# A minibinder against a co-chaperone DjlA N-terminal domain-containing protein

The starting design was a 94-residue minibinder that set its third and fourth helices against a co-chaperone DjlA N-terminal domain-containing protein. All structures and binding changes described here came from computational modelling of the interface, and none was measured.

Target sequence, which may represent a single domain: MLLMKLATEEKFAFLQLAQYIAKLDGEYGPKEREVVNEYCTEMGIENVEINIELFDLESILAVFKSAKSQKIAMLSLMVLIHIDDKYGIYEHKVMYNIAQKFHLDERQMHLFSMWGKAGSAIYEQALVFIED

Starting binder sequence: SKVKELLYKSNDKIREMADIVGDSQKEVDSIEKMADEVTDENLKKNSMKILYKMVDLKFKYKKKAKGDPDKDKKVKKLDKEAADLQNEVLKILQ

In silico complex, binder last:
């Protein structure tokens, strides 16, 4: 939906960021993998697993130069972090750090989180419908 | 309050991590002092600030432990115990 609007370089950066966040608590579950796969299909890129030891958050965040790209990335990450109900302290801290880098205030982050929670719920509901 | 008790307990786990890696207690003491100042009026704002500092400090200690398998194992266990307490705080603050 939104990720097609990213530049090519931003699409690859987003994949790395999404995998980093999905792996924060040491668990990369099947729901998160499915969402990341769907994101890669939308972006038209291969879902290549990152080397977490080479990941540098600040370098990756710097790739998103426009406010529009930054908001697209944040909204899409919010769907990912709500999909498995594991939004704990590590995810909170990373999302806070991203918000600071992107100059997103608490009100905007709350609205984006609400949107992400709704988006993940709509996605899961659709999965139930198609298994009928 | 329940939030303050959880913050103190979580900080005690982080204090154990500092001891294991041979680091100063200064940052852990600073977090304890911040927790002392938590009131009903500043509960959410100040508790979230403390939680984020705790995460930064745990990350520092995990990095310092990585070169020693025994320390790494002990620090990872304490990290999980501290995180469980921190997540209890998050649930209350929501």
């Amino acid at each position: 939906m939104l990720l097609m609007k990213l530049a090519t370089e931003e699409k690859f950066a987003f994949l790395q960021l999404a995998q980093y966040i999905a792996k924060l608590d040491g668990e990369y579950g099947p729901k998160e993998r499915e969402v990341v796969n769907e994101y890669c299909t939308e972006m038209g890129i291969e879902n290549v697993e990152i080397n977490i030891e080479l990941f540098d958050l600040e370098s990756i965040l710097a790739v998103f130069k426009s406010a529009k790209s930054q908001k697209i990335a944040m909204l899409s990450l919010m769907v990912l972090i709500h999909i498995d109900d594991k939004y704990g302290i590590y995810e909170h801290k990373v999302m806070y750090n991203i918000a600071q880098k992107f100059h997103l205030d608490e009100r905007q982050m709350h609205l984006f989180s609400m949107w992400g929670k709704a988006g993940s719920a709509i996605y899961e509901q659709a999965l139930v419908f198609i298994e009928d | 309050s329940k939030v303050k008790e959880l913050l103190y307990k979580s900080n005690d786990k982080i204090r154990e991590m500092a001891d294991i890696v041979g680091d100063s207690q200064k940052e852990v003491d600073s977090i304890e002092k911040m927790a002392d100042e938590v009131t009903d009026e500043n509960l959410k704002k100040n508790s979230m600030k403390i939680l984020y500092k705790m995460v930064d400090l745990k990350f520092k200690y995990k990095k310092k432990a990585k070169g020693d398998p025994d320390k790494d194992k002990k620090v990872k266990k304490l990290d999980k115990e501290a995180a469980d307490l921190q997540n209890e705080v998050l649930k209350i603050l929501q």

The site ran from target Gly88, in a loop, along the following helix to Tyr96. On binder helix 3, Leu51 rested against target Ile89, Tyr52 lay across Ile89, His92, Lys93 and Tyr96, and Val55 sat among Ile89, Tyr90 and Lys93. Binder Asp56 formed a salt bridge with target Lys93, while binder Lys58 leaned on target Tyr90 and hydrogen-bonded to it.

On binder helix 4, Asp79 also hydrogen-bonded to target Tyr90, and Ala83 lay against the same residue. Binder Gln86 touched target Ile89, whose backbone made a hydrogen bond with binder Asn87. Binder Leu90 covered target Gly88, Ile89 and His92.

## The helical face over target Ile89, Tyr90 and Lys93

With V55D, the predicted association of the binder with the target deteriorated sharply. Binder Val55 had been nestled among target Ile89, Tyr90 and Lys93, whereas the mutant could not be placed on the target with confidence. Burying a carboxylate among these side chains probably cost more in lost hydration than the nearby lysine could repay. The starting design remained the baseline, meaning the best design so far and the parent of the next mutant.

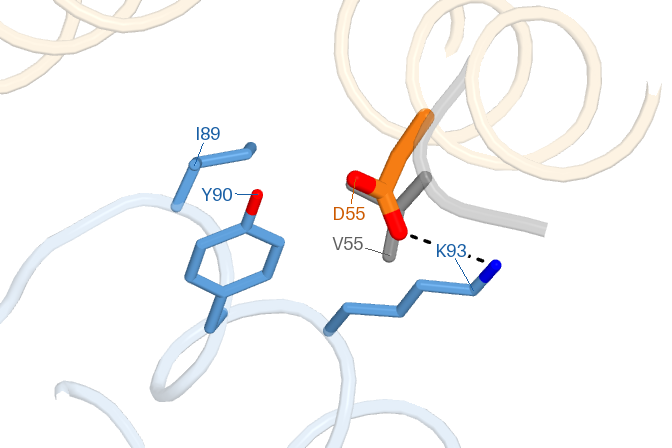
Binder mutation V55D beside target Ile89, Tyr90 and Lys93, with the old side chain in gray, the new one in orange and target residues in blue. These views use one predicted model apiece and draw its polar contacts as dashes; the text goes by what most predictions agree on, which may be fewer bonds.

The Y52M variant was predicted to engage the target more strongly than the baseline did. Binder Met52 kept the tyrosine's contacts with target His92, Lys93 and Tyr96 but no longer reached Ile89. The contacts alone did not explain the gain, although a long side chain without a hydroxyl may have better suited the two rings and the lysine's hydrocarbon stem. Y52M was carried forward.

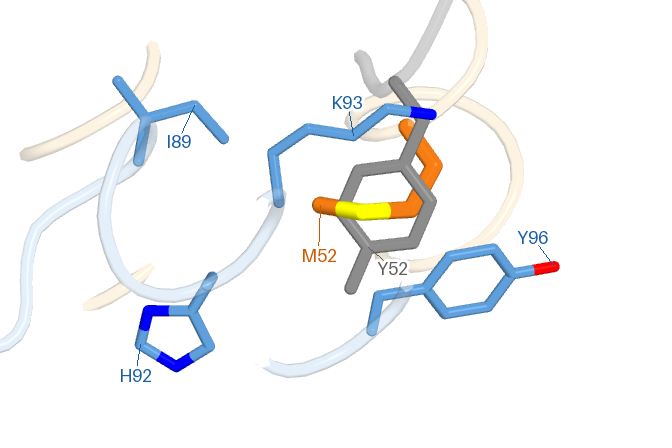
Binder mutation Y52M with target Ile89, His92, Lys93 and Tyr96.

Relative to the baseline, M48L with A83K seemed to disfavor complex formation in the model. Binder Met48 had rested on target His92, but the shorter leucine made no lasting contact. Binder Lys83 kept the alanine's contact with target Tyr90, reached Ile89 and formed a salt bridge with Asp25. These additions may have been outweighed by uncovering His92 or by confining a long, charged side chain, but the two mutations were not separated. Neither was kept.

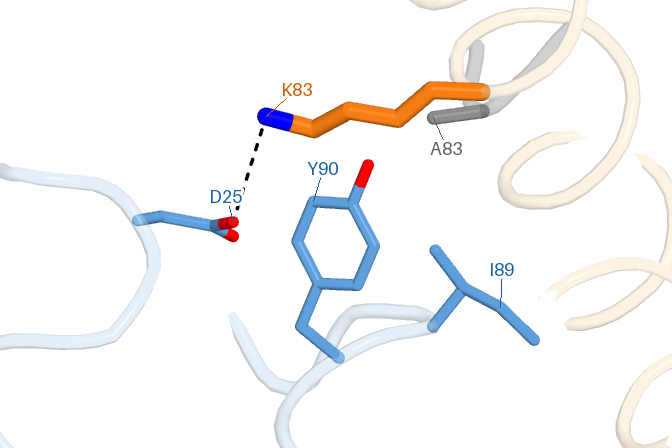
Binder mutation A83K with target Asp25, Ile89 and Tyr90.

Provided M54Q and F59W were both present, the binder's hold on the target was expected to tighten. Binder position 54 made no persistent target contact as either methionine or glutamine. Phe59 had made none either, but Trp59 settled against target Tyr90 and Lys93, and a backbone hydrogen bond appeared between binder Met52 and target Lys93. The longer reach of the indole ring offered a plausible explanation, though an indirect contribution from Gln54 could not be excluded. Both mutations joined Met52 in the baseline.

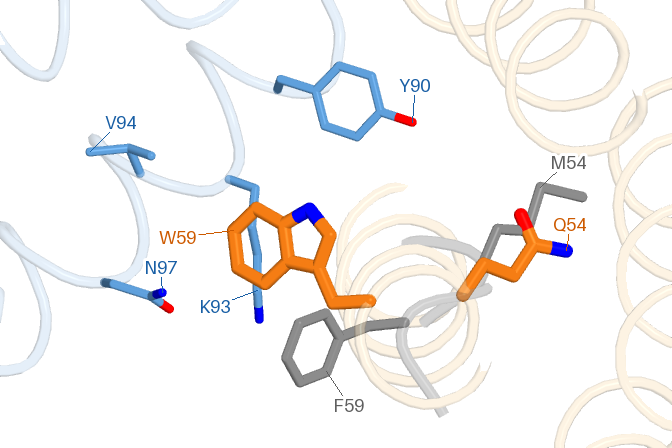
Binder mutations F59W and M54Q with target Tyr90, Lys93, Val94 and Asn97.

## Polar contacts around target Tyr90 and Lys93

As a result of M52I and K58F, much of the predicted affinity toward the target was lost. Binder Met52 had spanned target His92, Lys93 and Tyr96, and binder Lys58 had hydrogen-bonded to target Tyr90. The mutant had no reliable bound arrangement from which to read new contacts. Isoleucine branches close to the backbone and phenylalanine lacks lysine's amino group, so either mutation could have disturbed the fit. Both were discarded.

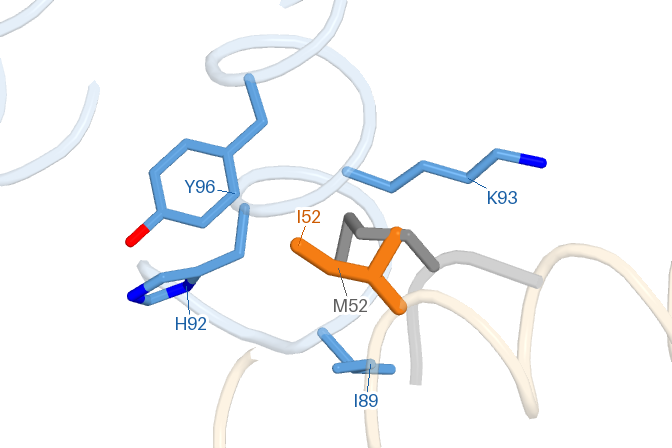
Binder mutation M52I with target Ile89, His92, Lys93 and Tyr96.

Per the model, D79M with L90Y probably lowered affinity for the target by a wide margin. Binder Met79 lost the aspartate's hydrogen bond to target Tyr90 and found no stable contact in its place. At binder position 90, tyrosine covered target Gly88, Ile89 and His92, as leucine had. Elsewhere, binder Met52 lost its contact with target His92 and its backbone hydrogen bond with Lys93, and binder Lys58 stopped hydrogen-bonding to target Tyr90. Removing a polar anchor, adding bulk, or both may have shifted the interface. The baseline was retained.

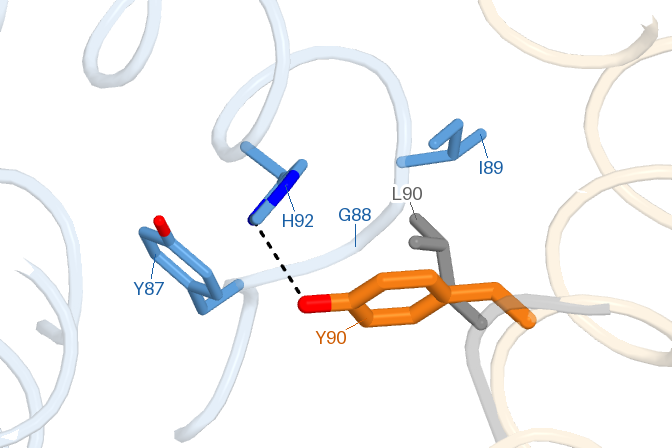
Binder mutation L90Y with target Tyr87, Gly88, Ile89 and His92.

With D56E and K66E, the modelled association seemed to deteriorate. The salt bridge from binder Asp56 to target Lys93 gave way to a glancing contact from Glu56. In a binder loop, Lys66 had grazed target Glu53, whereas Glu66 had no consistent partner. The backbone hydrogen bond at binder Met52 and the packing of binder Lys58 against target Tyr90 also disappeared. The extra methylene at position 56 may have misplaced the carboxylate, and Glu66 may have been repelled by target Glu53. Neither mutation was kept.

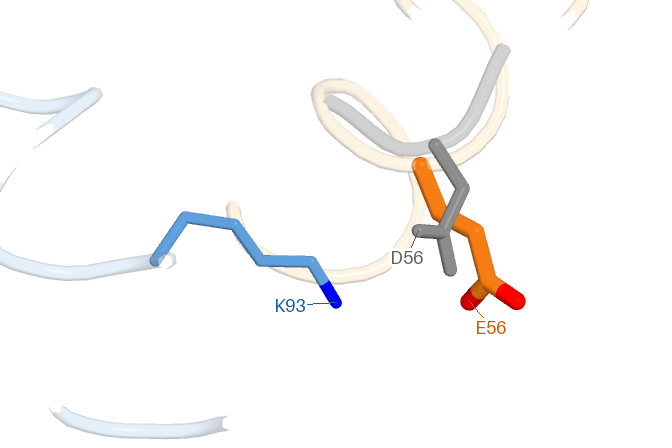
Binder mutation D56E with target Lys93.

## Binder position 52 and the surface around target His92 and Tyr96

The M52F variant was computed to engage the target about as strongly as the baseline did. Binder Phe52 covered target His92, Lys93 and Tyr96 and extended to Ile89. However, the backbone hydrogen bond with target Lys93 was absent, and binder Asn87 no longer pressed against target Ile89. The broader nonpolar coverage may have roughly offset these losses. Met52 stayed in the baseline.

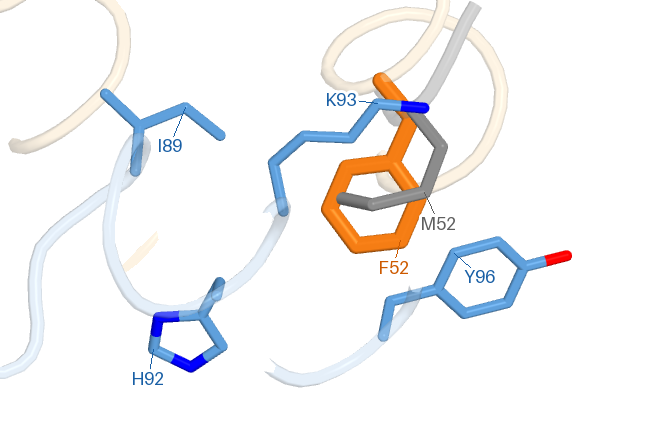
Binder mutation M52F with target Ile89, His92, Lys93 and Tyr96.

Relative to the baseline, M52I alone was predicted to disfavor complex formation. Binder Ile52 touched target Lys93 and Tyr96 but lost His92 and the backbone hydrogen bond. Binder Lys58 and Asn87 also lost their packing against target Tyr90 and Ile89, respectively. Nonpolar character was apparently insufficient without the reach of methionine or phenylalanine, and the mutation was dropped. The loss was smaller than for M52I with K58F, suggesting that Phe58 had added harm in that pair.

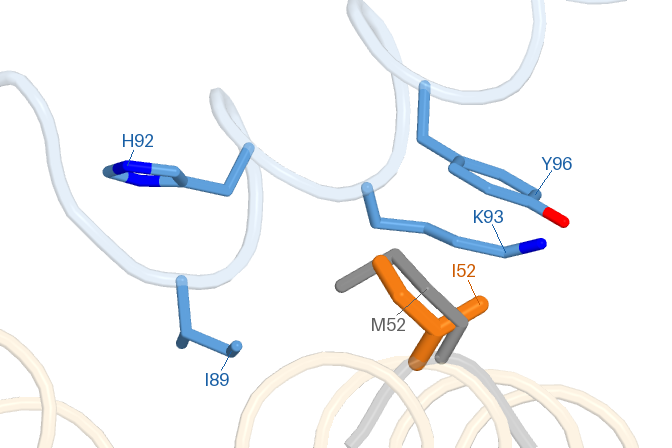
Binder mutation M52I beside target Ile89, His92, Lys93 and Tyr96.

When M52Y and W59E were present together, the binder's hold was expected to loosen. Binder Tyr52 retained the methionine's contacts with target His92, Lys93 and Tyr96, but not its backbone hydrogen bond. Binder Glu59 only brushed target Tyr90, where tryptophan had lain against both Tyr90 and Lys93, and binder Lys58 also lost its packing against Tyr90. The result was consistent with the earlier preference for methionine over tyrosine and with a useful role for the indole. Both mutations were set aside.

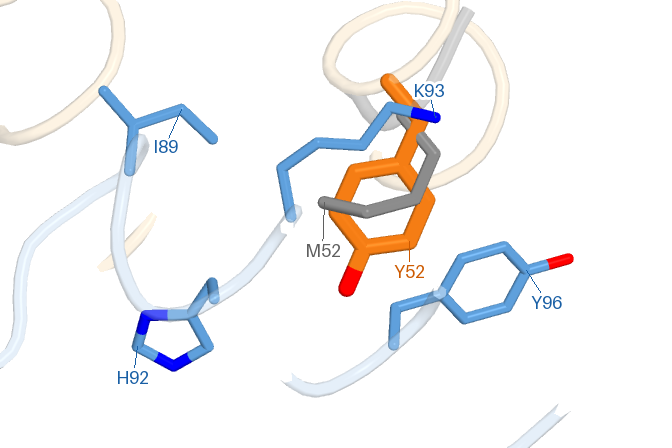
Binder mutation M52Y with target Ile89, His92, Lys93 and Tyr96.

## The periphery and center of the binding face

As a result of D72N, predicted affinity was neither appreciably gained nor lost. This position on binder helix 4 had no sustained target contact as aspartate or asparagine, so its charge probably mattered little to the interface. The baseline kept Asp72.

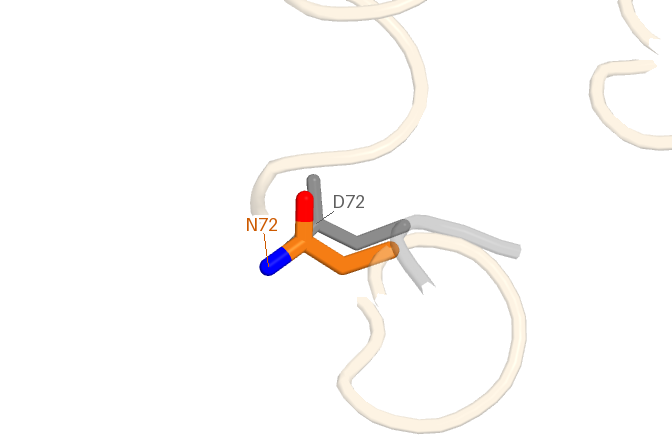
Binder mutation D72N, with no target residue close enough to be drawn.

Per the model, V55Y probably lowered affinity severely. Binder Tyr55 still met target Ile89, Tyr90 and Lys93, but neighboring interactions suffered. Binder Leu51 left target Ile89, and the hydrogen bonds from binder Met52 to target Lys93 and from binder Lys58 to target Tyr90 were lost. The large ring may have wedged the surfaces apart. Together with V55D, this suggested a site suited to a compact, nonpolar side chain, and Val55 was retained.

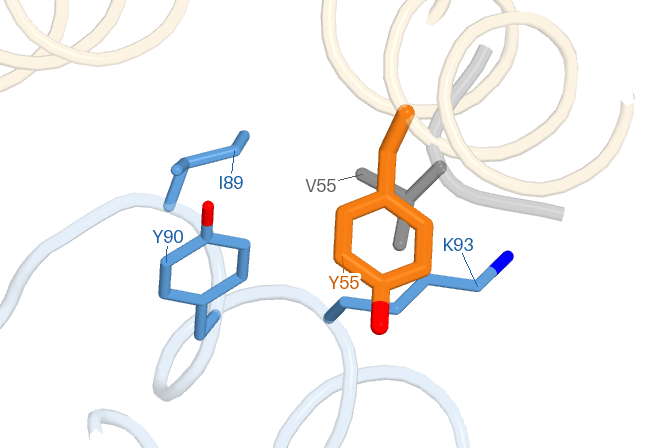
Binder mutation V55Y with target Ile89, Tyr90 and Lys93.

With M52S and Q86M, the computed association deteriorated greatly. Binder Ser52 kept the backbone hydrogen bond with target Lys93 and added another hydrogen bond to it, but gave up the methionine's packing across His92, Lys93 and Tyr96. Binder Met86 touched target Ile89 as glutamine had, and binder Lys66 gained a salt bridge with target Glu53. The new polar contacts probably could not replace the lost nonpolar burial, although Met86 may also have contributed. Neither mutation was kept.

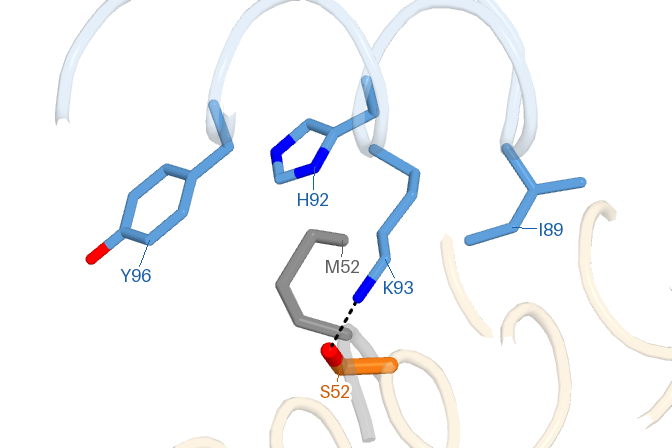
Binder mutation M52S with target Ile89, His92, Lys93 and Tyr96.

## Binder helices 3 and 4 around target Ile89 and Tyr90

The variant carrying M52F and A83T was predicted to engage the target more strongly than the baseline did. Binder Phe52 again added target Ile89 to the methionine's partners while forgoing the backbone hydrogen bond. Binder Thr83 only skimmed target Ile89 and Tyr90, where alanine had sat against Tyr90. Nearby, binder Trp59 reached target Val94 and binder Asp79 settled against target Tyr90, although binder Lys58 lost its hydrogen bond and Asn87 its packing against target Ile89.

Because M52F alone had been about neutral on the same baseline, the gain pointed to Thr83, at least alongside Phe52. Its light contacts suggested an indirect effect on how its neighbors sat. Both mutations were carried forward.

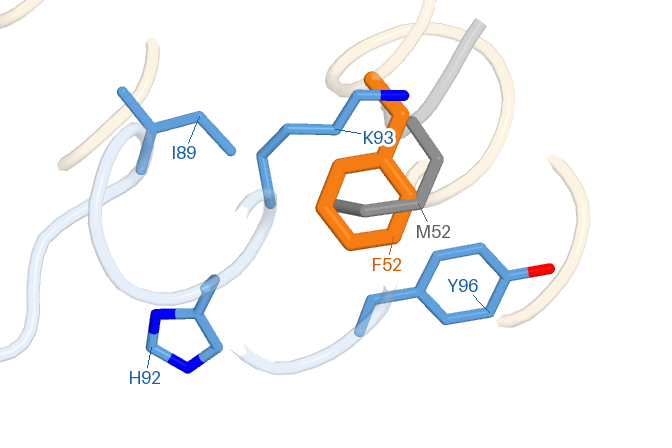
Binder mutation M52F beside target Ile89, His92, Lys93 and Tyr96.

Relative to this new baseline, K58L seemed to disfavor the modelled complex. Binder Leu58 lay against target Tyr90 as lysine had. Binder Lys62 gained a hydrogen bond to that tyrosine, and binder Thr83 made fuller contact with target Ile89 and Tyr90. These contacts did not explain the loss, and Lys58 was retained.

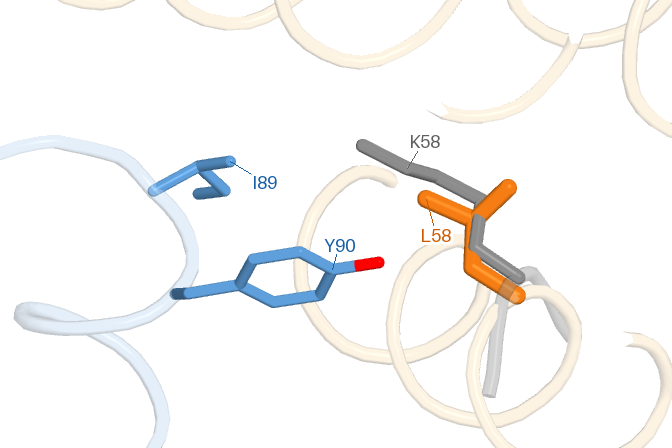
Binder mutation K58L with target Ile89 and Tyr90.

With F52Y and Q86M both present, the binder's hold was expected to loosen. Binder Tyr52 met the same target residues as phenylalanine, and binder Met86 kept the glutamine's contact with target Ile89, but binder Asp79 lost its packing against target Tyr90. A cost for partly burying the hydroxyl would fit the earlier tyrosine results, although Q86M was never examined alone and could have been responsible. The baseline was unchanged.

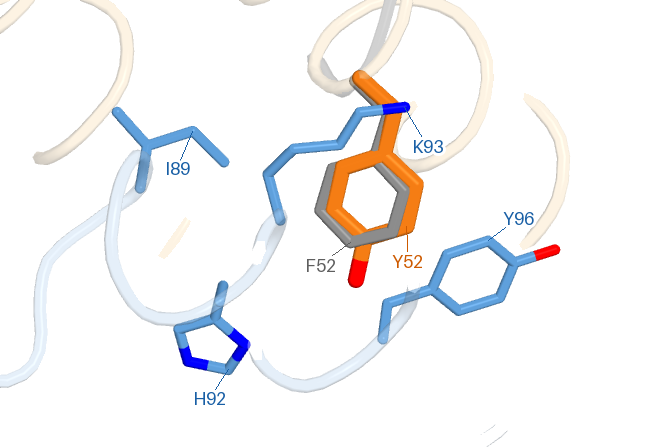
Binder mutation F52Y with target Ile89, His92, Lys93 and Tyr96.

As a result of F52E and V55T, predicted affinity fell steeply. Binder Glu52 exchanged the ring's broad coverage for a salt bridge with target Lys93, while binder Thr55 kept target Tyr90 and Lys93 but lost Ile89. Binder Asn87 gained contact with target Gly88, and binder Leu90 lost target His92. Both mutations put polar groups in the middle of the interface, probably weakening its nonpolar packing. Neither was adopted.

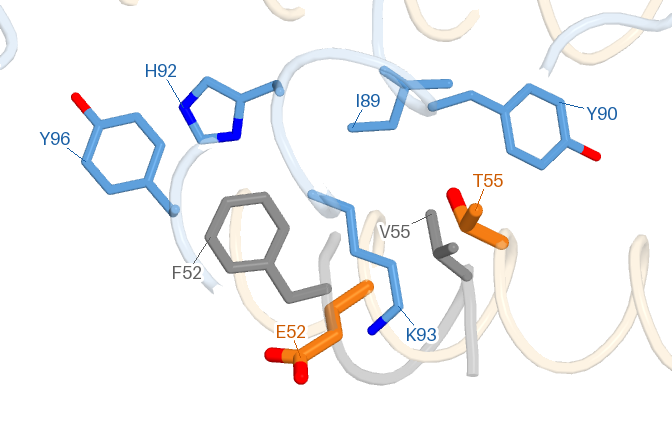
Binder mutations V55T and F52E with target Ile89, Tyr90, His92, Lys93 and Tyr96.

## The interface as a whole

The best design was the mutant obtained with M52F and A83T. It differed from the start by Y52F, M54Q, F59W and A83T, and was predicted to bind far better, through a confidently modelled interface.

Final binder sequence: SKVKELLYKSNDKIREMADIVGDSQKEVDSIEKMADEVTDENLKKNSMKILFKQVDLKWKYKKKAKGDPDKDKKVKKLDKEATDLQNEVLKILQ

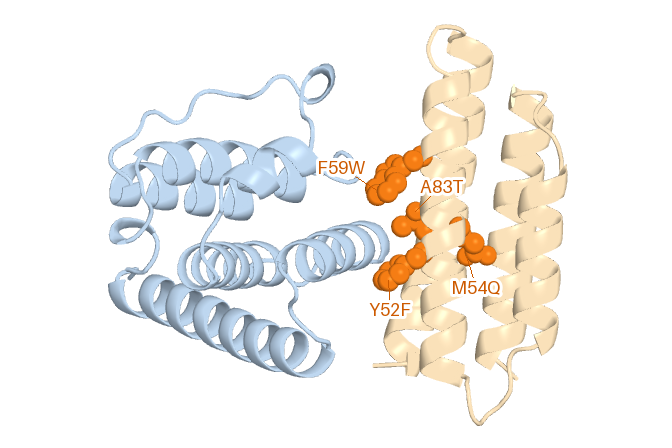
The whole final complex, with the target in pale blue, the binder in pale orange and side chains that differ from the start as orange spheres.

The predictions favored nonpolar coverage of target Ile89, Tyr90, His92, Lys93 and Tyr96. At binder position 55, compact valine fared far better than a charged or bulky replacement. Position 52 favored a nonpolar side chain with reach, either methionine or phenylalanine, and the best result paired phenylalanine with Thr83. Binder Trp59, introduced together with Gln54, extended the coverage to target Val94, while binder Leu51, Gln86 and Leu90 surrounded target Ile89.

Polar contacts bordered this center in the favored design. Binder Asp56 and Lys66 formed salt bridges with target Lys93 and Glu53, respectively, and binder Asp79 and Asn87 hydrogen-bonded to target Tyr90 and the Ile89 backbone. At binder position 58, lysine was preferred to leucine.

The predictions argued against aspartate or tyrosine at binder position 55 and against isoleucine or tyrosine at 52. With the lesser certainty of paired mutations, they also disfavored serine or glutamate at 52 and the replacements tried for Asp56, Trp59, Asp79 and Leu90. No mutant that gained a salt bridge while surrendering nonpolar contact was predicted to bind better.